User: The target is a Panacea domain-containing protein from Lactobacillales, possibly just one domain of it.

Target sequence: MKGNAVFEDAKDVIALIKRGRDYLSPIRLQKALYFLFAYYGATYGSIPNSKSEEERASEVDDNSFPKYLFNEYNGKEIEFEAWQYGPVIRQIYIDNKENMFENISFDEEKYKDSHIIGDVILFVNDIMEELDSMSDFSLVDRSHQDLAWQSKFDIDDPYRSNKINKDELITEYINSLSEASRI

Starting minibinder: MSFEEILEKLFEAYKAGDEELYEKYYSKIKKLMRISLYGPPSDESLRAFVRENMPEGETDEEFFEKLMDEHVR

Predicted structure:
Amino acid sequence: MKGNAVFEDAKDVIALIKRGRDYLSPIRLQKALYFLFAYYGATYGSIPNSKSEEERASEVDDNSFPKYLFNEYNGKEIEFEAWQYGPVIRQIYIDNKENMFENISFDEEKYKDSHIIGDVILFVNDIMEELDSMSDFSLVDRSHQDLAWQSKFDIDDPYRSNKINKDELITEYINSLSEASRI
Amino acid sequence: MSFEEILEKLFEAYKAGDEELYEKYYSKIKKLMRISLYGPPSDESLRAFVRENMPEGETDEEFFEKLMDEHVR
Repeated sequence: MKGNAVFEDAKDVIALIKRGRDYLSPIRLQKALYFLFAYYGATYGSIPNSKSEEERASEVDDNSFPKYLFNEYNGKEIEFEAWQYGPVIRQIYIDNKENMFENISFDEEKYKDSHIIGDVILFVNDIMEELDSMSDFSLVDRSHQDLAWQSKFDIDDPYRSNKINKDELITEYINSLSEASRI
Repeated sequence: MSFEEILEKLFEAYKAGDEELYEKYYSKIKKLMRISLYGPPSDESLRAFVRENMPEGETDEEFFEKLMDEHVR
């Protein structure tokens, strides 16, 4: 059984979104990872019939969508920290500044047997198209509207790096999509 | 149709290999995501901070990068 994420490592998502783009600013990279994580978790990661533990335990194929788009970076569980300029995965910011993603490429062979990867890649591309139309300011501004960020950002000490709760973030995005469906 | 029902129908179409129904419900999800992404009002505190502190001629990218760099120092 695969783990609880579509992509084994956030680097795979980074490679995917850098493909076909001349440049991603450091802050745009972070916001892209955040919004992709949230919207995947709230959609494919929350499909109702994926909650059957008996059904999951008896399945032998990979046709179900896991909970997370990605959940690890270099073998460690990812953590979004609440910074003044929105959510950030600290080590990814540091490594990007050290040019560790300069020549990164997406390894198609790694995912060749995944029944879901084609649909998930299209989903990632569709979200990235929406984000491409937004300025860096607009991306930061949008992330500030999330209670998941607001509840962890310390206005009295902006450099305190409290951790955003990933399940609460996903729940917030489910609620946002539910509200949208009622309009 | 509720969001939960849209997701359920998307997955049913996916499992059935029904591309037309899959695209129908996927399109509904995309519409909802746009509403979710573009709907919330702007953060006045951030706008005020940028207005007061970003040097003339500096881009948003340059401004935020400097501030993020200070955070990881």

What is the site like?

Advisor: It is mostly helical. The target offers hydrophobic patches around Y39, Y44, Y93 and F137, alongside acidic D119, D126 and E130. All structures and binding outcomes here are computed, not measured. Swapped residues belong to the binder, and the partners they touch belong to the target. Each trial is compared with the template, the best design so far.

User: The first trial swaps L to F at position 37, Y to F at 38 and E to L at 65. What happens?

Advisor: L37 packs against Y39, L131 and M134, Y38 hydrogen-bonds to E130 and S133, and E65 pairs with K97. The trial ranks about the same, so the template stays. F37 keeps those partners and adds F35, suggesting room for a phenyl ring. The polar links at 38 and 65 vanish at no evident net cost.

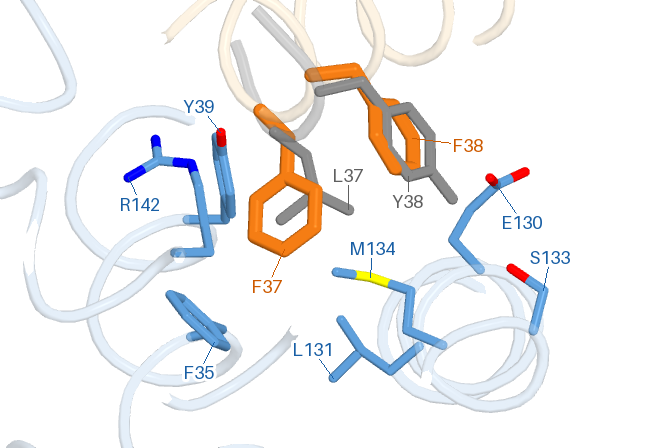
Swaps at 37 and 38 near target Y39 and M134, with old side chains gray, new ones orange and target residues blue. Throughout, dashed lines are the polar contacts of just the one model drawn; the text follows the consensus of the predictions, so the two can differ.

User: What about Y to S at 26 and D to Y at 43?

Advisor: Y26 lies against Y44 and F123 and hydrogen-bonds to D126; D43 sits by D141 and H144. The pair is predicted to be deleterious. Y43 finds S138, but little S26 only grazes Y44, so lost aromatic packing may be responsible.

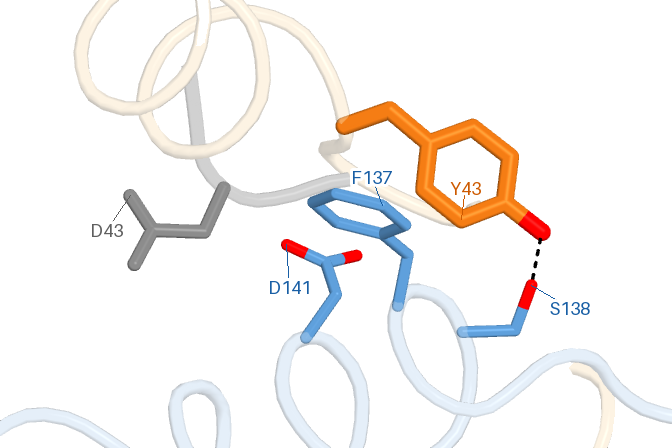
Position 43's swap beside target S138 and D141, the old binder overlaid on the new pose.

User: S to A at 36 and H to Q at 71?

Advisor: S36 hydrogen-bonds to Y39 and S176, H71 to W83 and S161. The ranking holds level. A36 retains a backbone bond to R142 and Q71 still packs on W83 and Y159, so the side-chain bonds seem dispensable.

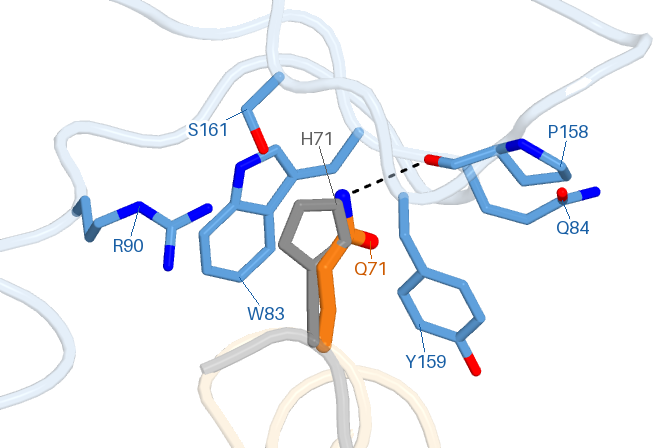
Position 71's swap near target W83 and Y159.

User: M to R at 1, Y to L at 22 and L to E at 37?

Advisor: M1 brushes S181, Y22 hydrogen-bonds to Y44, and L37 occupies its hydrophobic pocket. This ranks far worse. L22 loses the bond, and E37 holds no steady contact. A carboxylate probably suits that pocket poorly, though the swaps aren't separated.

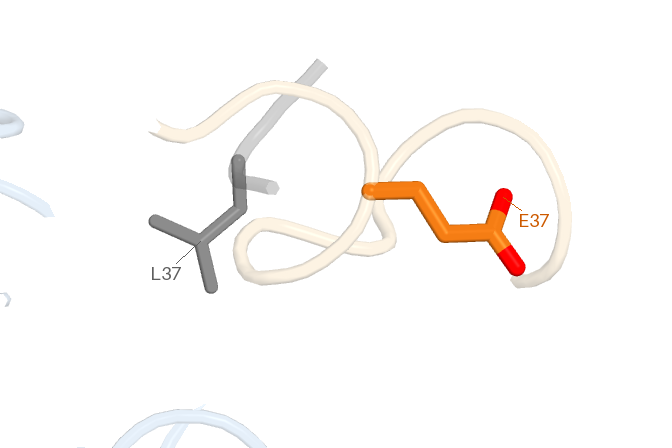
Position 37's swap, the old binder overlaid on the new pose, with no target residue close enough to draw.

User: E to S at 70 and V to W at 72?

Advisor: In the last helix, E70 rests on Y159, and V72 on W83, Y93 and I94. The pair ranks better and becomes the template. Yet S70 hardly reaches Y159 and W72 packs only on I94, so the contacts don't explain the gain.

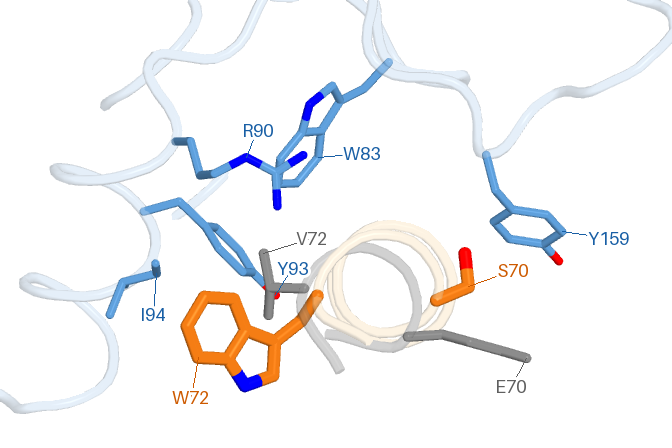
Swaps at 70 and 72 near target Y93, I94 and Y159.

User: K to R at 15, R to K at 47 and D to S at 69?

Advisor: K15 grazes E55, R47 pairs with D141, and D69 bonds to Y93 and K97. The predicted effect is neutral. R15 approaches the like-charged K51, while K47 and S69 lose steady contact, so neither salt bridge looks essential.

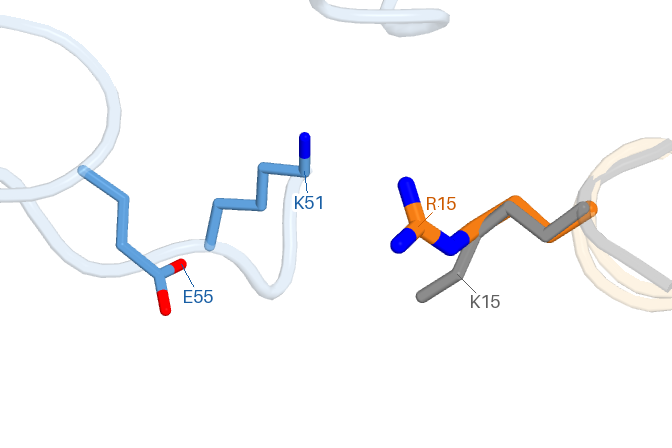
Position 15's swap near target K51 and E55.

User: L to K at 10, F to Y at 63 and F to L at 64?

Advisor: L10 packs against Y44, F63 skims Y85, and F64 meets I27, Y85 and V140. The design ranks worse. L64 still packs, against I27, D136 and F137, but Y63 has no steady partner and K10 scarcely touches Y44. Putting charge into that hydrophobic contact is a plausible cause.

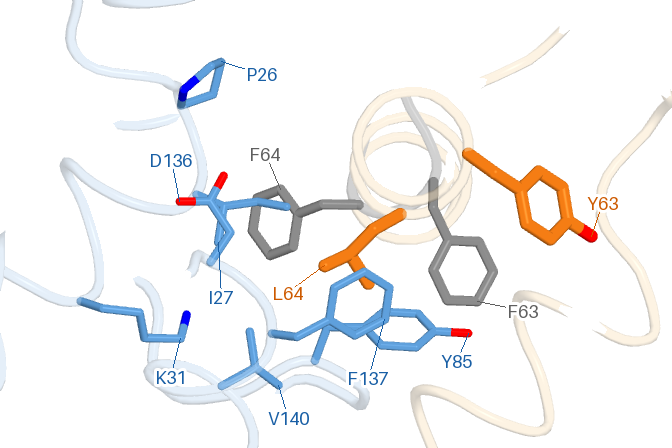
Swaps at 63 and 64 near target I27, Y85 and F137.

User: M to F at 33 and F to I at 64?

Advisor: M33 nestles among Y39, F123, I127 and L177, and F64 is as before. Together the swaps are predicted to be deleterious. I64 reaches only I27. F33 adds T43, but binder Y26 and L37 each lose a partner, perhaps because the rigid ring crowds them.

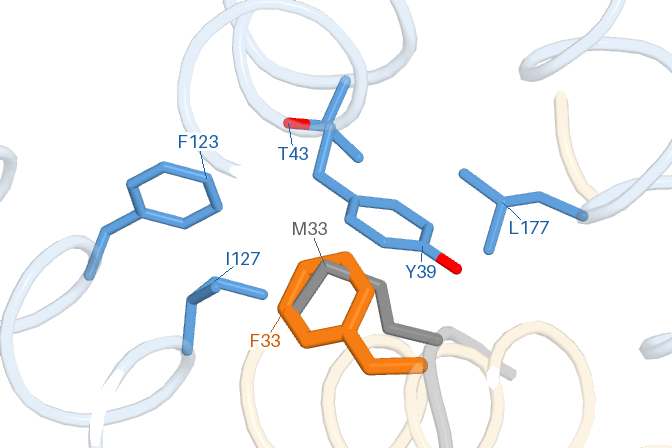
Position 33's swap among target Y39, F123, I127 and L177.

User: R to F at 34 and H to N at 71?

Advisor: R34 forms a salt bridge with E130, and H71 lies against W83 and Y159. The ranking barely moves. F34 still packs on E130 and N71 on Y159, which may be enough.

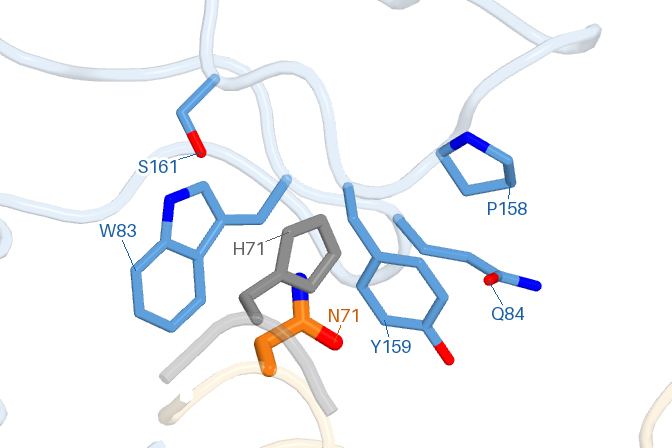
Position 71's swap near target W83, P158 and Y159.

User: L to W at 37 and E to R at 61?

Advisor: L37 fills its pocket, and E61 hydrogen-bonds to Y23. The result ranks far worse. No reliable binding pose is predicted, so new contacts can't be read. Tryptophan may overfill a pocket that accepts phenylalanine, or the charge reversal may be responsible.

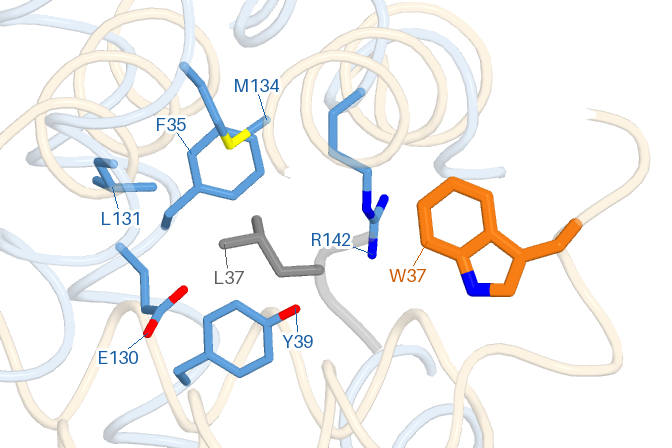
Position 37's swap overlaid on the earlier pose, near target Y39, L131 and M134.

User: M to F at 68 and S to E at 70?

Advisor: M68 touches W83 and Y93, while S70 grazes Y159. This is predicted to be neutral. F68 adds P26, I27 and V88 without a net gain. Restoring glutamate changes little, hinting that W72 matters more in the earlier improvement.

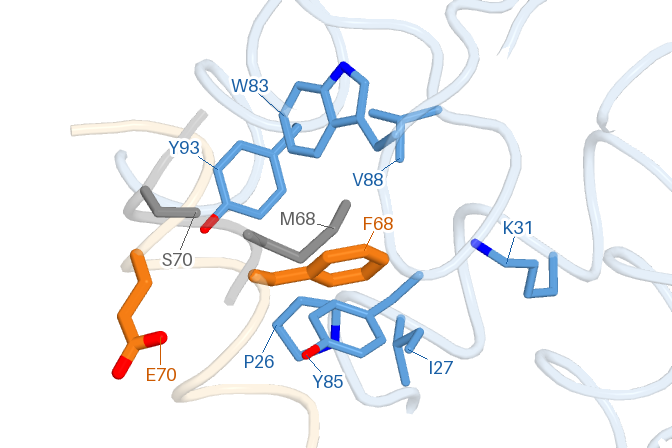
Swaps at 68 and 70 near target I27, W83 and Y93.

User: E to Q at 4 and F to I at 64?

Advisor: E4 brushes P48, and F64 sits on I27, Y85 and V140. The design ties with the template. Q4 packs on P48, and I64 on I27 and F137. Since isoleucine is tolerated here, F33 becomes the likelier cause of that earlier setback.

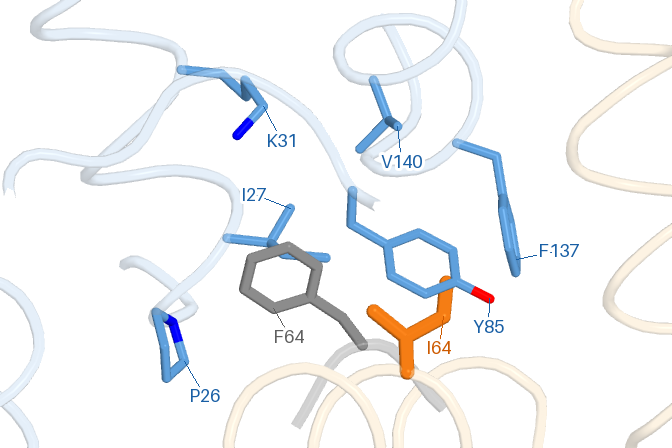
Position 64's swap near target I27 and F137.

User: E to R at 19, F to L at 64 and M to F at 68?

Advisor: E19 has no steady partner, F64 meets I27, Y85 and V140, and M68 meets W83 and Y93. The combination is predicted to be beneficial and becomes the template. R19 forms a salt bridge with D119, L64 gains F137, and F68 spreads across P26, I27, Q30, Y85, V88 and Y93. Neither L64 nor F68 brought a gain in earlier combinations, so the new charge pair, or their joint fit, may explain it.

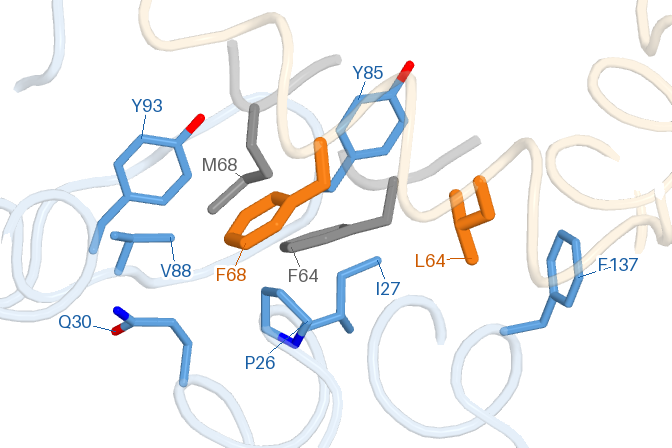
Swaps at 64 and 68 near target I27, Y85, Y93 and F137.

User: P to K at 40, D to N at 69 and W to M at 72?

Advisor: P40, in a loop, touches R142 and Q145, D69 pairs with K97, and W72 rests on Y93. This ranks worse. K40 keeps only Q145 and N69 loses the salt bridge, while M72 gains partners. No single cause stands out.

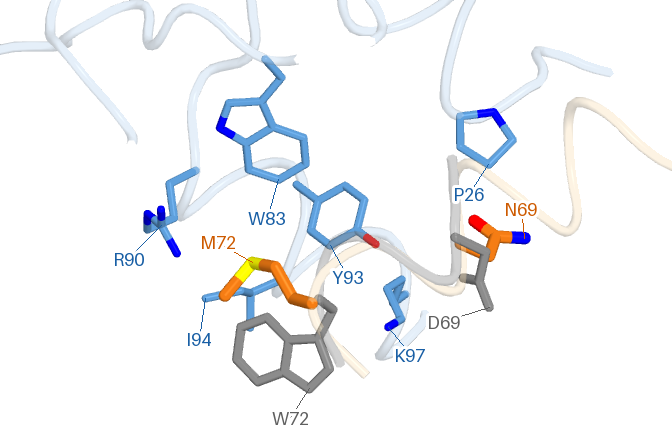
Swaps at 69 and 72 near target W83, Y93 and K97.

User: Y to H at 14, L to F at 32 and S to E at 70?

Advisor: Y14 contacts F65, H115 and I116, L32 lies on A180 and S181, and S70 skims Y93 and Y159. The prediction is neutral. H14 keeps F65, F32 keeps both partners and E70 remains peripheral, suggesting tolerant positions.

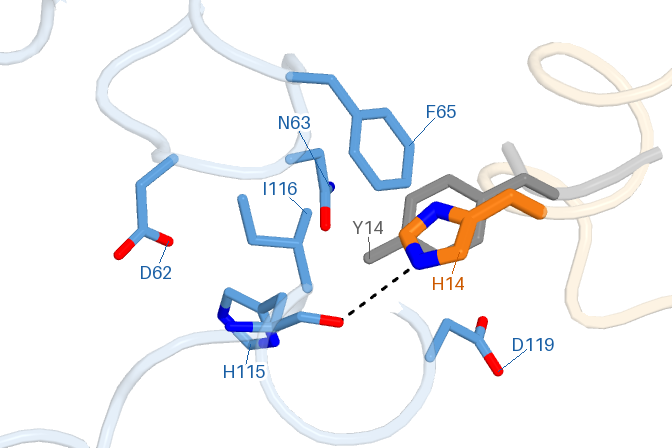
Position 14's swap near target F65, H115 and I116.

User: F to Y at 3, E to I at 4 and E to Q at 65?

Advisor: F3 packs on T43 and L177, E4 on P48, and E65 on S25 and I27. It ranks level with the template. Y3 hydrogen-bonds to A42's backbone, I4 only grazes P48, and Q65 keeps I27, so gains and losses may cancel.

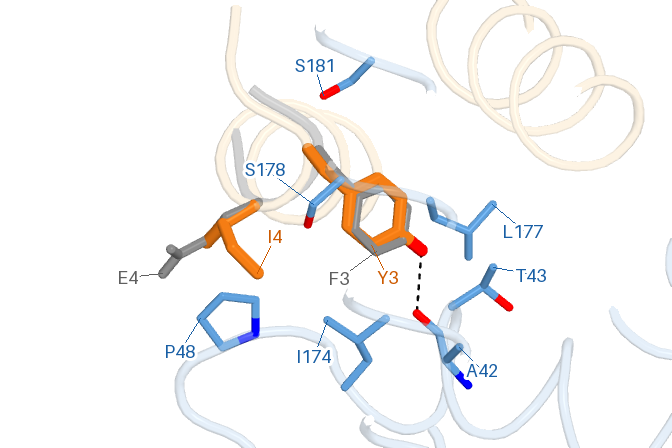
Swaps at 3 and 4 near target A42, P48 and L177.

User: L to F at 32 and D to N at 69?

Advisor: L32 contacts A180 and S181, and D69 pairs with K97. These swaps are predicted to be deleterious. F32 keeps its partners, while N69 retains only backbone bonds. Asparagine is suspect, appearing in both this and another worse design. Lost charge can't be the whole reason, since serine was tolerated on an earlier template.

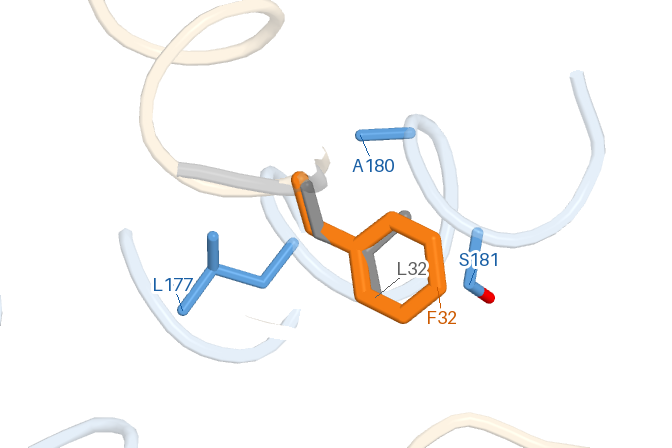
Position 32's swap near target A180 and S181.

User: Which design is best overall, and what does this target want?

Advisor: The best carries binder R19, L64, F68, S70 and W72, and ranks far better than the start, with a confidently predicted interface.

Final sequence: MSFEEILEKLFEAYKAGDRELYEKYYSKIKKLMRISLYGPPSDESLRAFVRENMPEGETDEEFLEKLFDSHWR

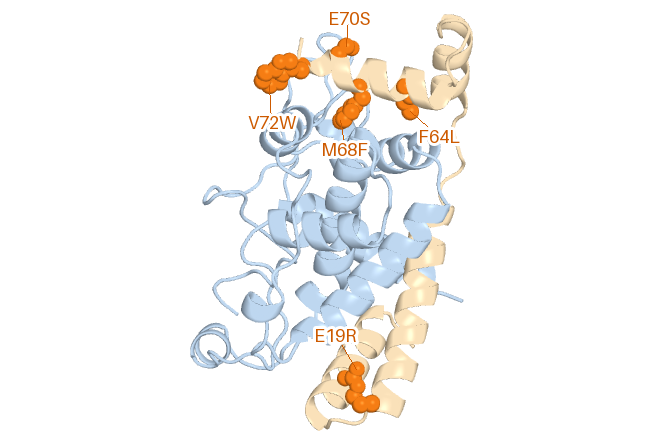
The final complex, target pale blue and binder pale orange, with changed side chains as orange spheres.

Because the swaps come in groups, these lessons are inferences. The predictions favor a hydrophobic core of binder L10 and Y26 against target Y44, flexible M33 near F123, and leucine or phenylalanine at 37 between Y39 and M134. In the last helix, they favor L64 with F68 over the target's I27, Y85 and Y93 patch, plus W72, while keeping D69. A positive side chain at 19 complements target D119. Binder positions 34, 36, 38, 65 and 71 appear forgiving. The predictions argue against charge at 10 or 37, tryptophan at 37, serine at 26, phenylalanine at 33 and asparagine at 69.